User: The target is a glycosyltransferase family 2 protein from Xanthomonas oryzae: MDRPRILHCITVYNGRAFVPPAIESALRLDQQEAQIDVLVLDDASPEPGWSEELSAFCKERGVMYYCTPRNLGIPRNVSLGMLTAVKRGYDYVVISNSDVLYPET

The starting binder is a 72-residue minibinder: SFLDQIAKAKVFPNSPVFVFRIVDGELRAIKVTYKGKTYDLGEQPAEPDEKDPNKYFFRDPDGNKLTLYRLR

Here is the predicted structure of the unmutated complex.
């Protein structure tokens, strides 16, 4: 039985207080019936040092991370996630902001 | 299912969570969750912009646009 492949995209602009819990919440989603990969799309967050910290946080957790070279705005940031999902052959893509949490278990 | 898990999203503030299915390289919007409620969008295809061929959009149940660009 083939498990669908899902790209869970989280859009980020600053949000140091919200982003780590949102990433960890997405990583705890049950994957028995689906493969879920997480992609963080950092829209050139201006907060000093934050993008470097976020990149390291993602790498430690097997989360894909991309930081745009300049702020593109929500439509284009989300579109990068969509493009990634299509090009990498995912079956579904989920789009959320950095302030979304899922209940545990 | 993962769809049931997405439906349980909590949001601060009430940001939407969209789910798309990819069929033959094309996006179909199937669900959106916000404010504790999940809306079934069917398999809503992308709507093209009348003036910009690289711009397209999907609609939530209130008719608000989620705007996207073809990034090629």
């Amino acid at each position: 039985m083939d498990r669908p492949r899902i790209l869970h995209c989280i859009t980020v602009y600053n949000g140091r207080a919200f982003v780590p819990p949102a990433i960890e919440s997405a990583l705890r989603l049950d994957q028995q019936e689906a493969q879920i990969d997480v992609l963080v799309l950092d829209d050139a967050s201006p907060e000093p040092g934050w993008s470097e910290e976020l990149s390291a946080f993602c790498k430690e957790r097997g989360v894909m991370y991309y930081c745009t070279p300049r702020n593109l705005g929500i439509p284009r940031n989300v579109s990068l996630g969509m493009l990634t999902a299509v090009k990498r052959g995912y079956d579904y893509v989920v789009i959320s902001n950095s302030d979304v949490l899922y209940p545990e278990t | 299912s993962f769809l049931d898990q997405i439906a349980k999203a909590k949001v601060f503030p009430n940001s939407p969570v969209f789910v798309f299915r990819i069929v033959d390289g094309e996006l179909r919007a199937i669900k959106v969750t916000y404010k504790g409620k999940t809306y079934d969008l069917g398999e809503q295809p992308a709507e093209p912009d009348e003036k910009d061929p690289n711009k397209y959009f999907f609609r939530d149940p209130d008719g608000n646009k989620l705007t996207l660009y073809r990034l090629r």

Where do they meet?

Expert: The binder's first strand pairs with the target's strand around Val93 and Ile95. Its first helix and the following loop lie against the target's Tyr92 and Asp99 to Pro103, while its last residues meet the target helix beginning at Pro75. All structures and binding outcomes here are computer predictions, not measurements.

User: How would you classify the effect on binding of changing the binder's isoleucine 6 to tyrosine?

Expert: Predicted binding is unchanged. Ile6, in the first helix, rests on the target's Tyr102. Tyrosine also reaches Leu29 and Val94 and hydrogen bonds to His8, but the binder's Phe12 loses a backbone hydrogen bond, perhaps offsetting this. The starting sequence remains the working design.

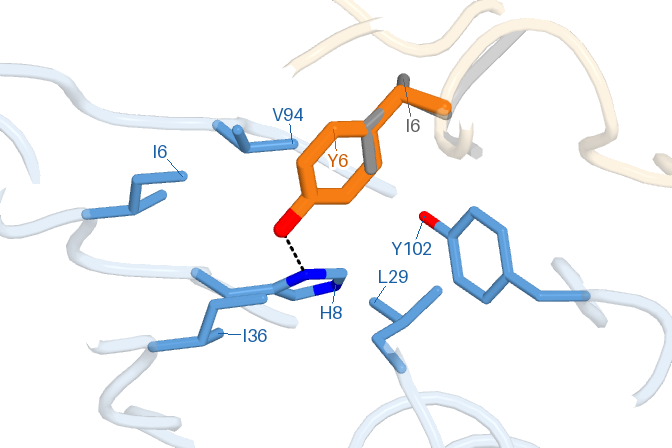
Isoleucine 6 to tyrosine near the target's His8, Leu29, Val94 and Tyr102, with the old side chain gray, the new one orange and target residues blue. Throughout, dashed lines are the polar contacts of just the one model drawn; the text goes by what most predictions agree on, which may be fewer bonds.

User: Would valine 19 to glutamate disrupt binding?

Expert: Yes, predicted binding is severely disrupted. Val19, in the pairing strand, sits against the target's Val94, and the mutant has no reliable modelled placement. A charge probably cannot be accommodated on this nonpolar surface. Valine stays.

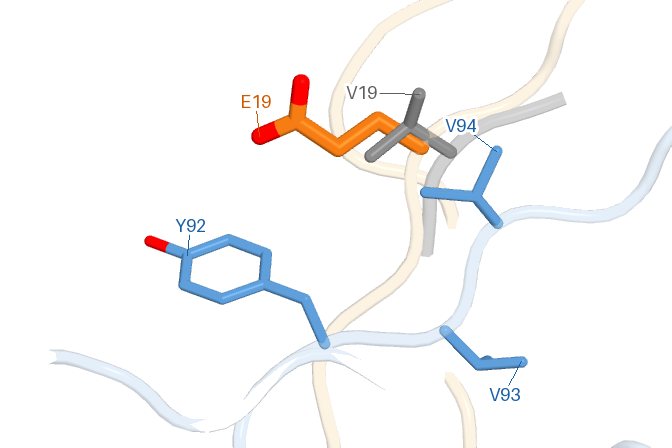
Valine 19 to glutamate, overlaid on the earlier pose beside the target's Tyr92, Val93 and Val94.

User: Is lysine 8 to leucine harmful or helpful to the complex?

Expert: Neither; it is predicted to be roughly neutral. Both side chains touch the target's Pro103 from the first helix, so added hydrophobicity seems to offer little. Lysine stays.

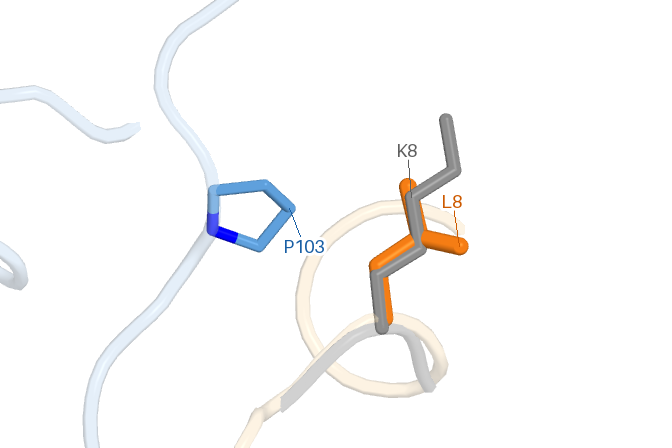
Lysine 8 to leucine beside the target's Pro103.

User: Does phenylalanine 20 to glutamate increase binding, decrease it or leave it unchanged?

Expert: Predicted binding decreases sharply. Phe20, in the pairing strand, covers the target's Met82, Val93 and Ile95. Glutamate keeps the backbone hydrogen bond to Val93 but packs only against Met82, suggesting that strand pairing cannot make up for lost hydrophobic cover. The mutant is dropped.

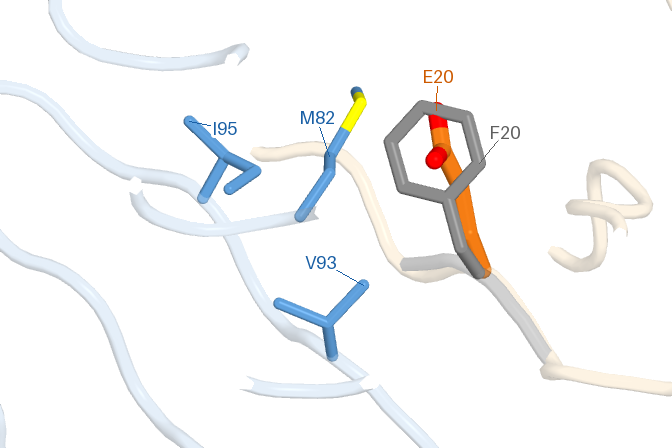
Phenylalanine 20 to glutamate among the target's Met82, Val93 and Ile95.

User: Would phenylalanine 12 to tyrosine disrupt binding?

Expert: No, predicted binding looks undisturbed. This loop position loses its backbone hydrogen bond to the target's Asp99 and now only grazes it, so that bond appears dispensable. The working design stands.

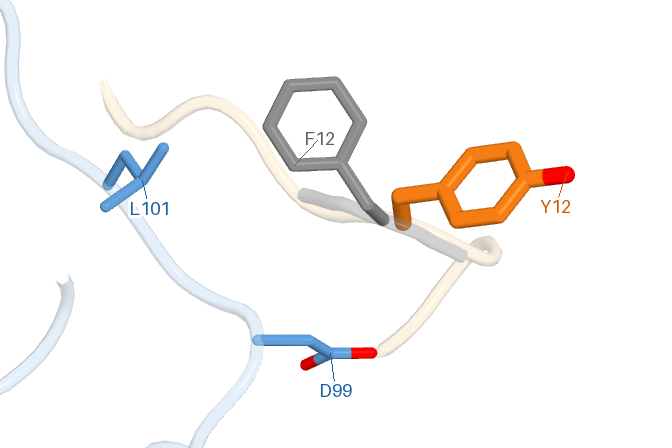
Phenylalanine 12 to tyrosine near the target's Asp99 and Leu101.

User: Is proline 16 to valine harmful or helpful?

Expert: Helpful, in the prediction. Pro16, just before the pairing strand, only brushes the target's Ile95 and Ser96. Valine forms backbone hydrogen bonds with the target's Asn97, although the binder's Ser15 loses its bond to that residue. Proline lacks a backbone NH, and supplying one plausibly extends the pairing. This mutant becomes the working design.

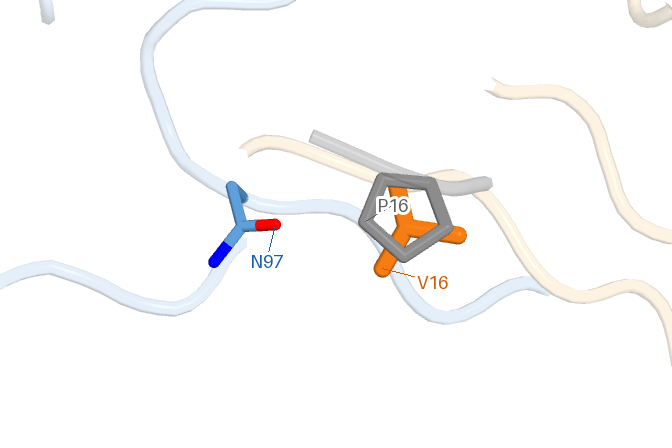
Proline 16 to valine beside the target's Asn97.

User: How would you classify isoleucine 6 to alanine?

Expert: Predicted binding is decreased. In the working design, Ile6 contacts the target's Val94 and Tyr102, whereas alanine scarcely reaches Tyr102. Backbone bonds from the binder's Phe12 and Val16 are also lost. Since tyrosine is tolerated, the position probably needs bulk. Isoleucine stays.

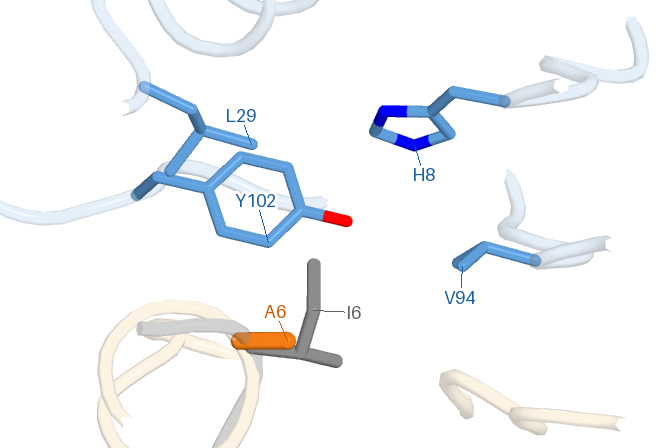
Isoleucine 6 to alanine near the target's His8, Leu29, Val94 and Tyr102.

User: Would valine 16 to histidine disrupt binding?

Expert: No, modelled binding holds steady. Histidine loses the backbone-to-backbone bond with the target's Asn97 but still hydrogen bonds to that residue through its own backbone, which may suffice. Valine is kept.

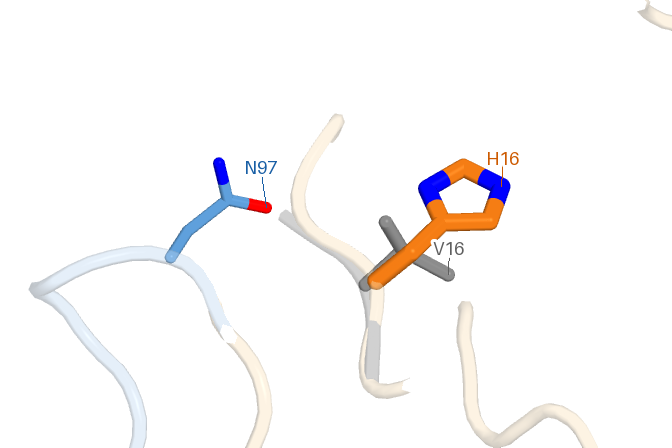
Valine 16 to histidine beside the target's Asn97.

User: Is phenylalanine 2 to isoleucine harmful or helpful?

Expert: It is predicted to be harmful. Phe2, early in the first helix, lies against the target's Ile6 and Tyr92. Isoleucine keeps Ile6 and picks up Leu29, Ala34 and Ile36, but leaves Tyr92. The aromatic pairing may be worth more than these new contacts, so phenylalanine stays.

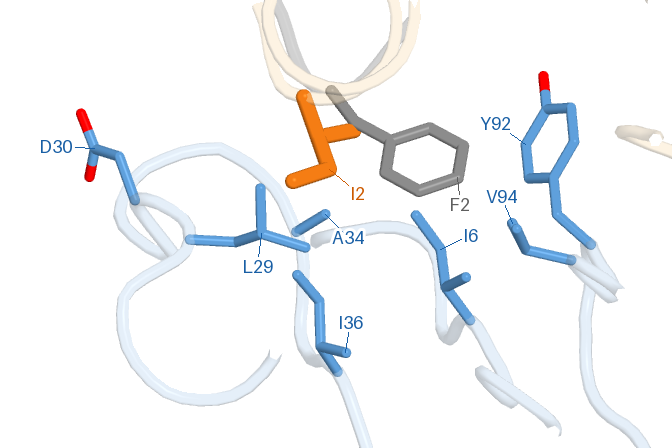
Phenylalanine 2 to isoleucine near the target's Ile6, Leu29, Ala34, Ile36 and Tyr92.

User: Which way does phenylalanine 12 to proline move binding?

Expert: Predicted binding increases. Phe12 touches the target's Asp99 and Leu101, with a backbone bond to Asp99. Proline gives up that bond and settles against Asp99 and Val100. Its ring may stiffen the loop in a suitable shape. The working design now carries Pro12 and Val16.

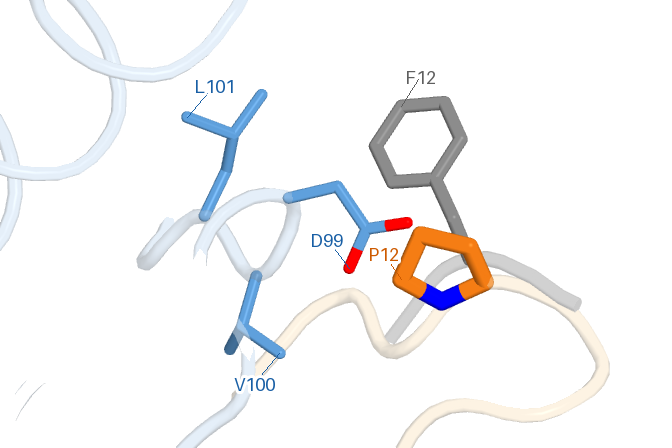
Phenylalanine 12 to proline near the target's Asp99, Val100 and Leu101.

User: Would arginine 21 to lysine disrupt binding?

Expert: No, it looks undisturbed in the prediction. Both long, positive side chains lie against the target's Tyr92 from the pairing strand and seem interchangeable. Arginine stays.

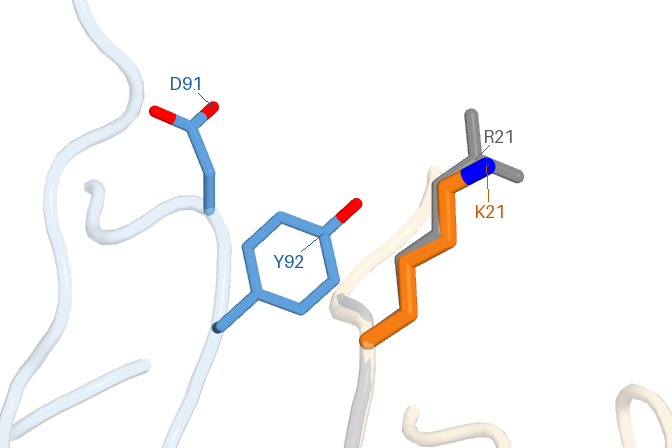
Arginine 21 to lysine beside the target's Asp91 and Tyr92.

User: Does lysine 10 to valine harm or help?

Expert: Neither, by prediction. Valine loses this loop position's packing against the target's Leu101 but keeps the backbone hydrogen bond to it, so the side chain seems secondary. Lysine stays.

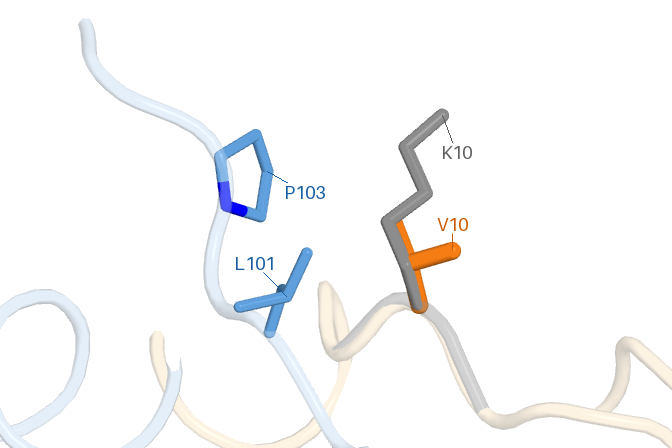
Lysine 10 to valine near the target's Leu101 and Pro103.

User: How would you classify leucine 71 to valine?

Expert: Expected binding is unchanged. Leu71, near the binder's end, meets Ser79 and Leu80 on the target helix. Valine trades Leu80 for Leu83, apparently an even hydrophobic exchange. Leucine is retained.

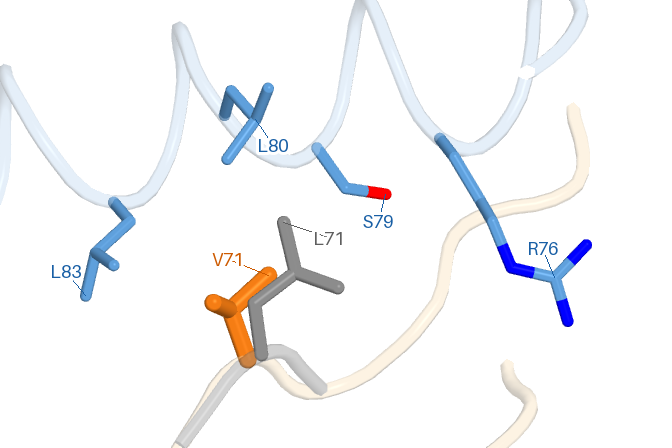
Leucine 71 to valine near the target's Ser79, Leu80 and Leu83.

User: Would valine 16 to threonine disrupt binding?

Expert: No, predicted binding stays level. Threonine preserves the backbone bonds to the target's Asn97. With histidine also tolerated, the earlier gain probably comes from removing proline. Valine remains.

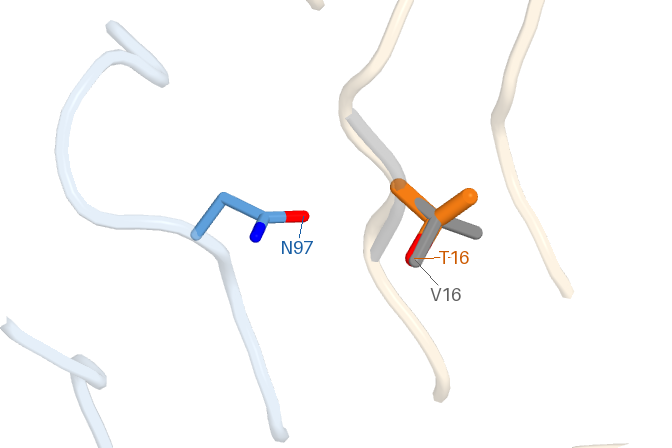
Valine 16 to threonine beside the target's Asn97.

User: Is valine 17 to arginine harmful or helpful?

Expert: Very harmful, the model predicts. Val17, in the pairing strand, fits against the target's Ser96 and Val100. Arginine leaves Val100 and hydrogen bonds to Tyr102, while the binder's Phe20 loses contact with the target's Ile95. A long, charged side chain likely distorts this close fit. Valine stays.

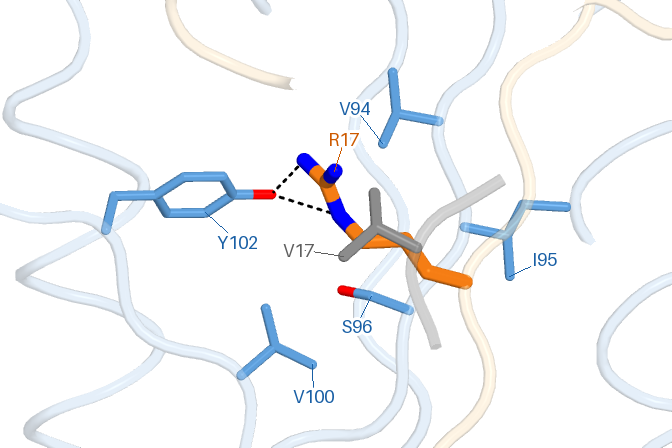
Valine 17 to arginine among the target's Ile95, Ser96, Val100 and Tyr102.

User: Does isoleucine 22 to tyrosine raise binding, lower it or leave it unchanged?

Expert: Computed binding is unchanged. Ile22 contacts the target's Ala85, Val86, Tyr90 and Asp91 from the pairing strand. Tyrosine keeps the backbone bond to Asp91, packs against Val86 and Val93, and hydrogen bonds to Met82's backbone. Gains and losses seem to balance, and isoleucine stays.

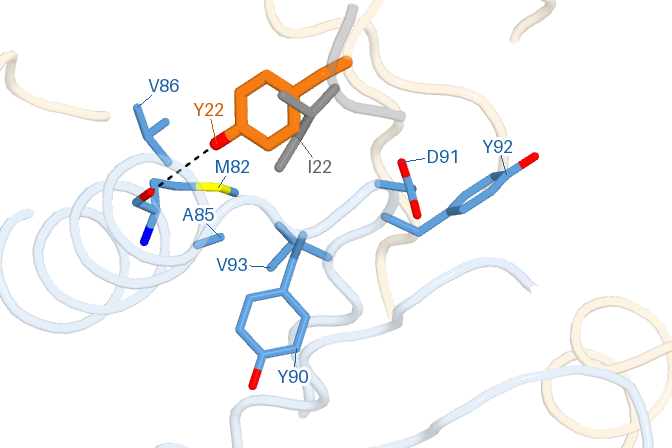
Isoleucine 22 to tyrosine among the target's Met82, Ala85, Val86, Tyr90, Asp91 and Val93.

User: Would lysine 8 to glutamate disrupt binding?

Expert: No disruption is predicted. Glutamate still touches the target's Pro103, as lysine and leucine do, so charge seems unimportant here. The working design keeps lysine.

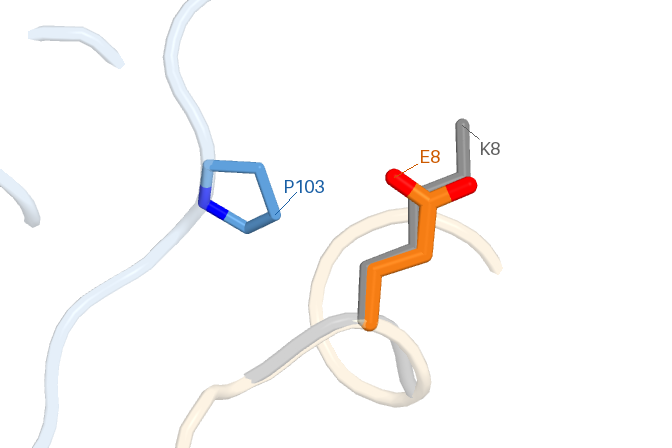
Lysine 8 to glutamate beside the target's Pro103.

User: Is leucine 68 to isoleucine harmful or helpful?

Expert: Harmful, according to the prediction. Leu68, in the binder's last strand, meets Val78, Ser79 and Met82 on the target helix. Isoleucine loses Val78, perhaps because branching nearer the backbone alters its reach. Leucine stays.

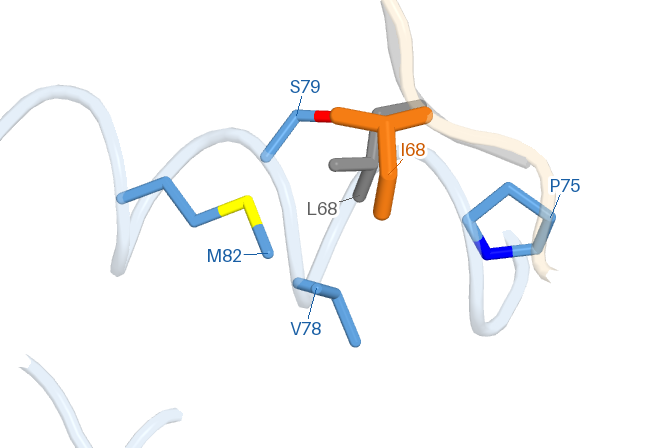
Leucine 68 to isoleucine near the target's Val78, Ser79 and Met82.

User: How would you classify lysine 10 to glutamate?

Expert: Predicted binding is unchanged. Glutamate keeps both the packing and the backbone bond with the target's Leu101, again suggesting that side chain identity matters little. Lysine remains.

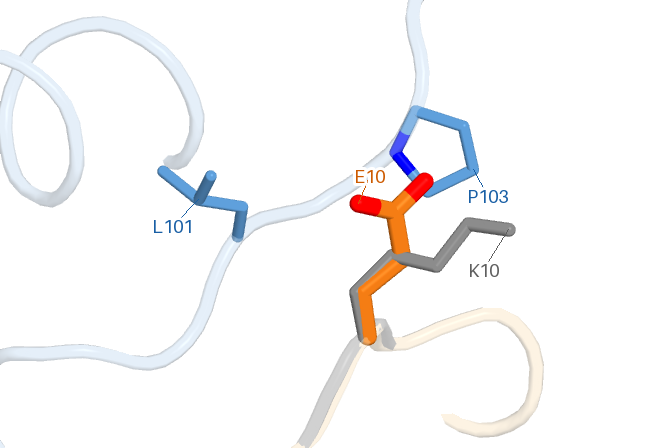
Lysine 10 to glutamate near the target's Leu101 and Pro103.

User: Which design comes out best overall?

Expert: The one with two replacements, proline 16 to valine and phenylalanine 12 to proline. It is predicted to bind far better than the start, with a confidently modelled interface: SFLDQIAKAKVPPNSVVFVFRIVDGELRAIKVTYKGKTYDLGEQPAEPDEKDPNKYFFRDPDGNKLTLYRLR

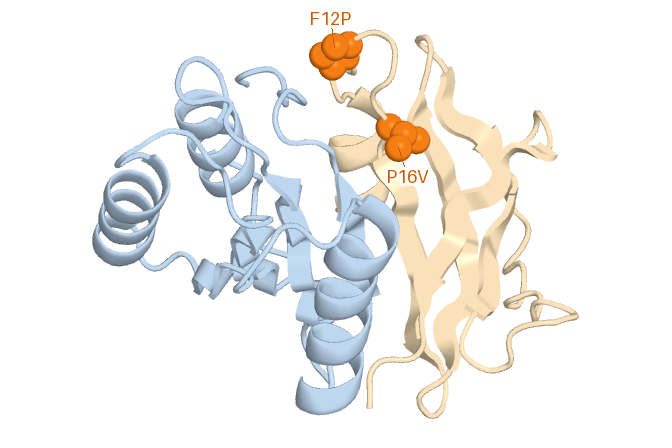
The whole final complex, with the target pale blue, the binder pale orange and side chains that differ from the start as orange spheres.

User: What does this target want from a binder?

Expert: The predictions favor a strand that pairs with the target's backbone from Asp91 to Asn97 and covers the nearby nonpolar surface. In the binder, that means compact hydrophobic side chains at 17 and 19 and a large one at 20. Around the strand, they favor an aromatic ring at 2, bulk at 6 and leucine at 68. The loop does best with proline at 12 and a free backbone NH at 16. Positions 8, 10, 21, 22 and 71 tolerate the replacements tried.

The predictions argue most strongly against charged side chains at 17, 19 and 20, and also against alanine at 6, isoleucine at 2 or 68, and proline at 16.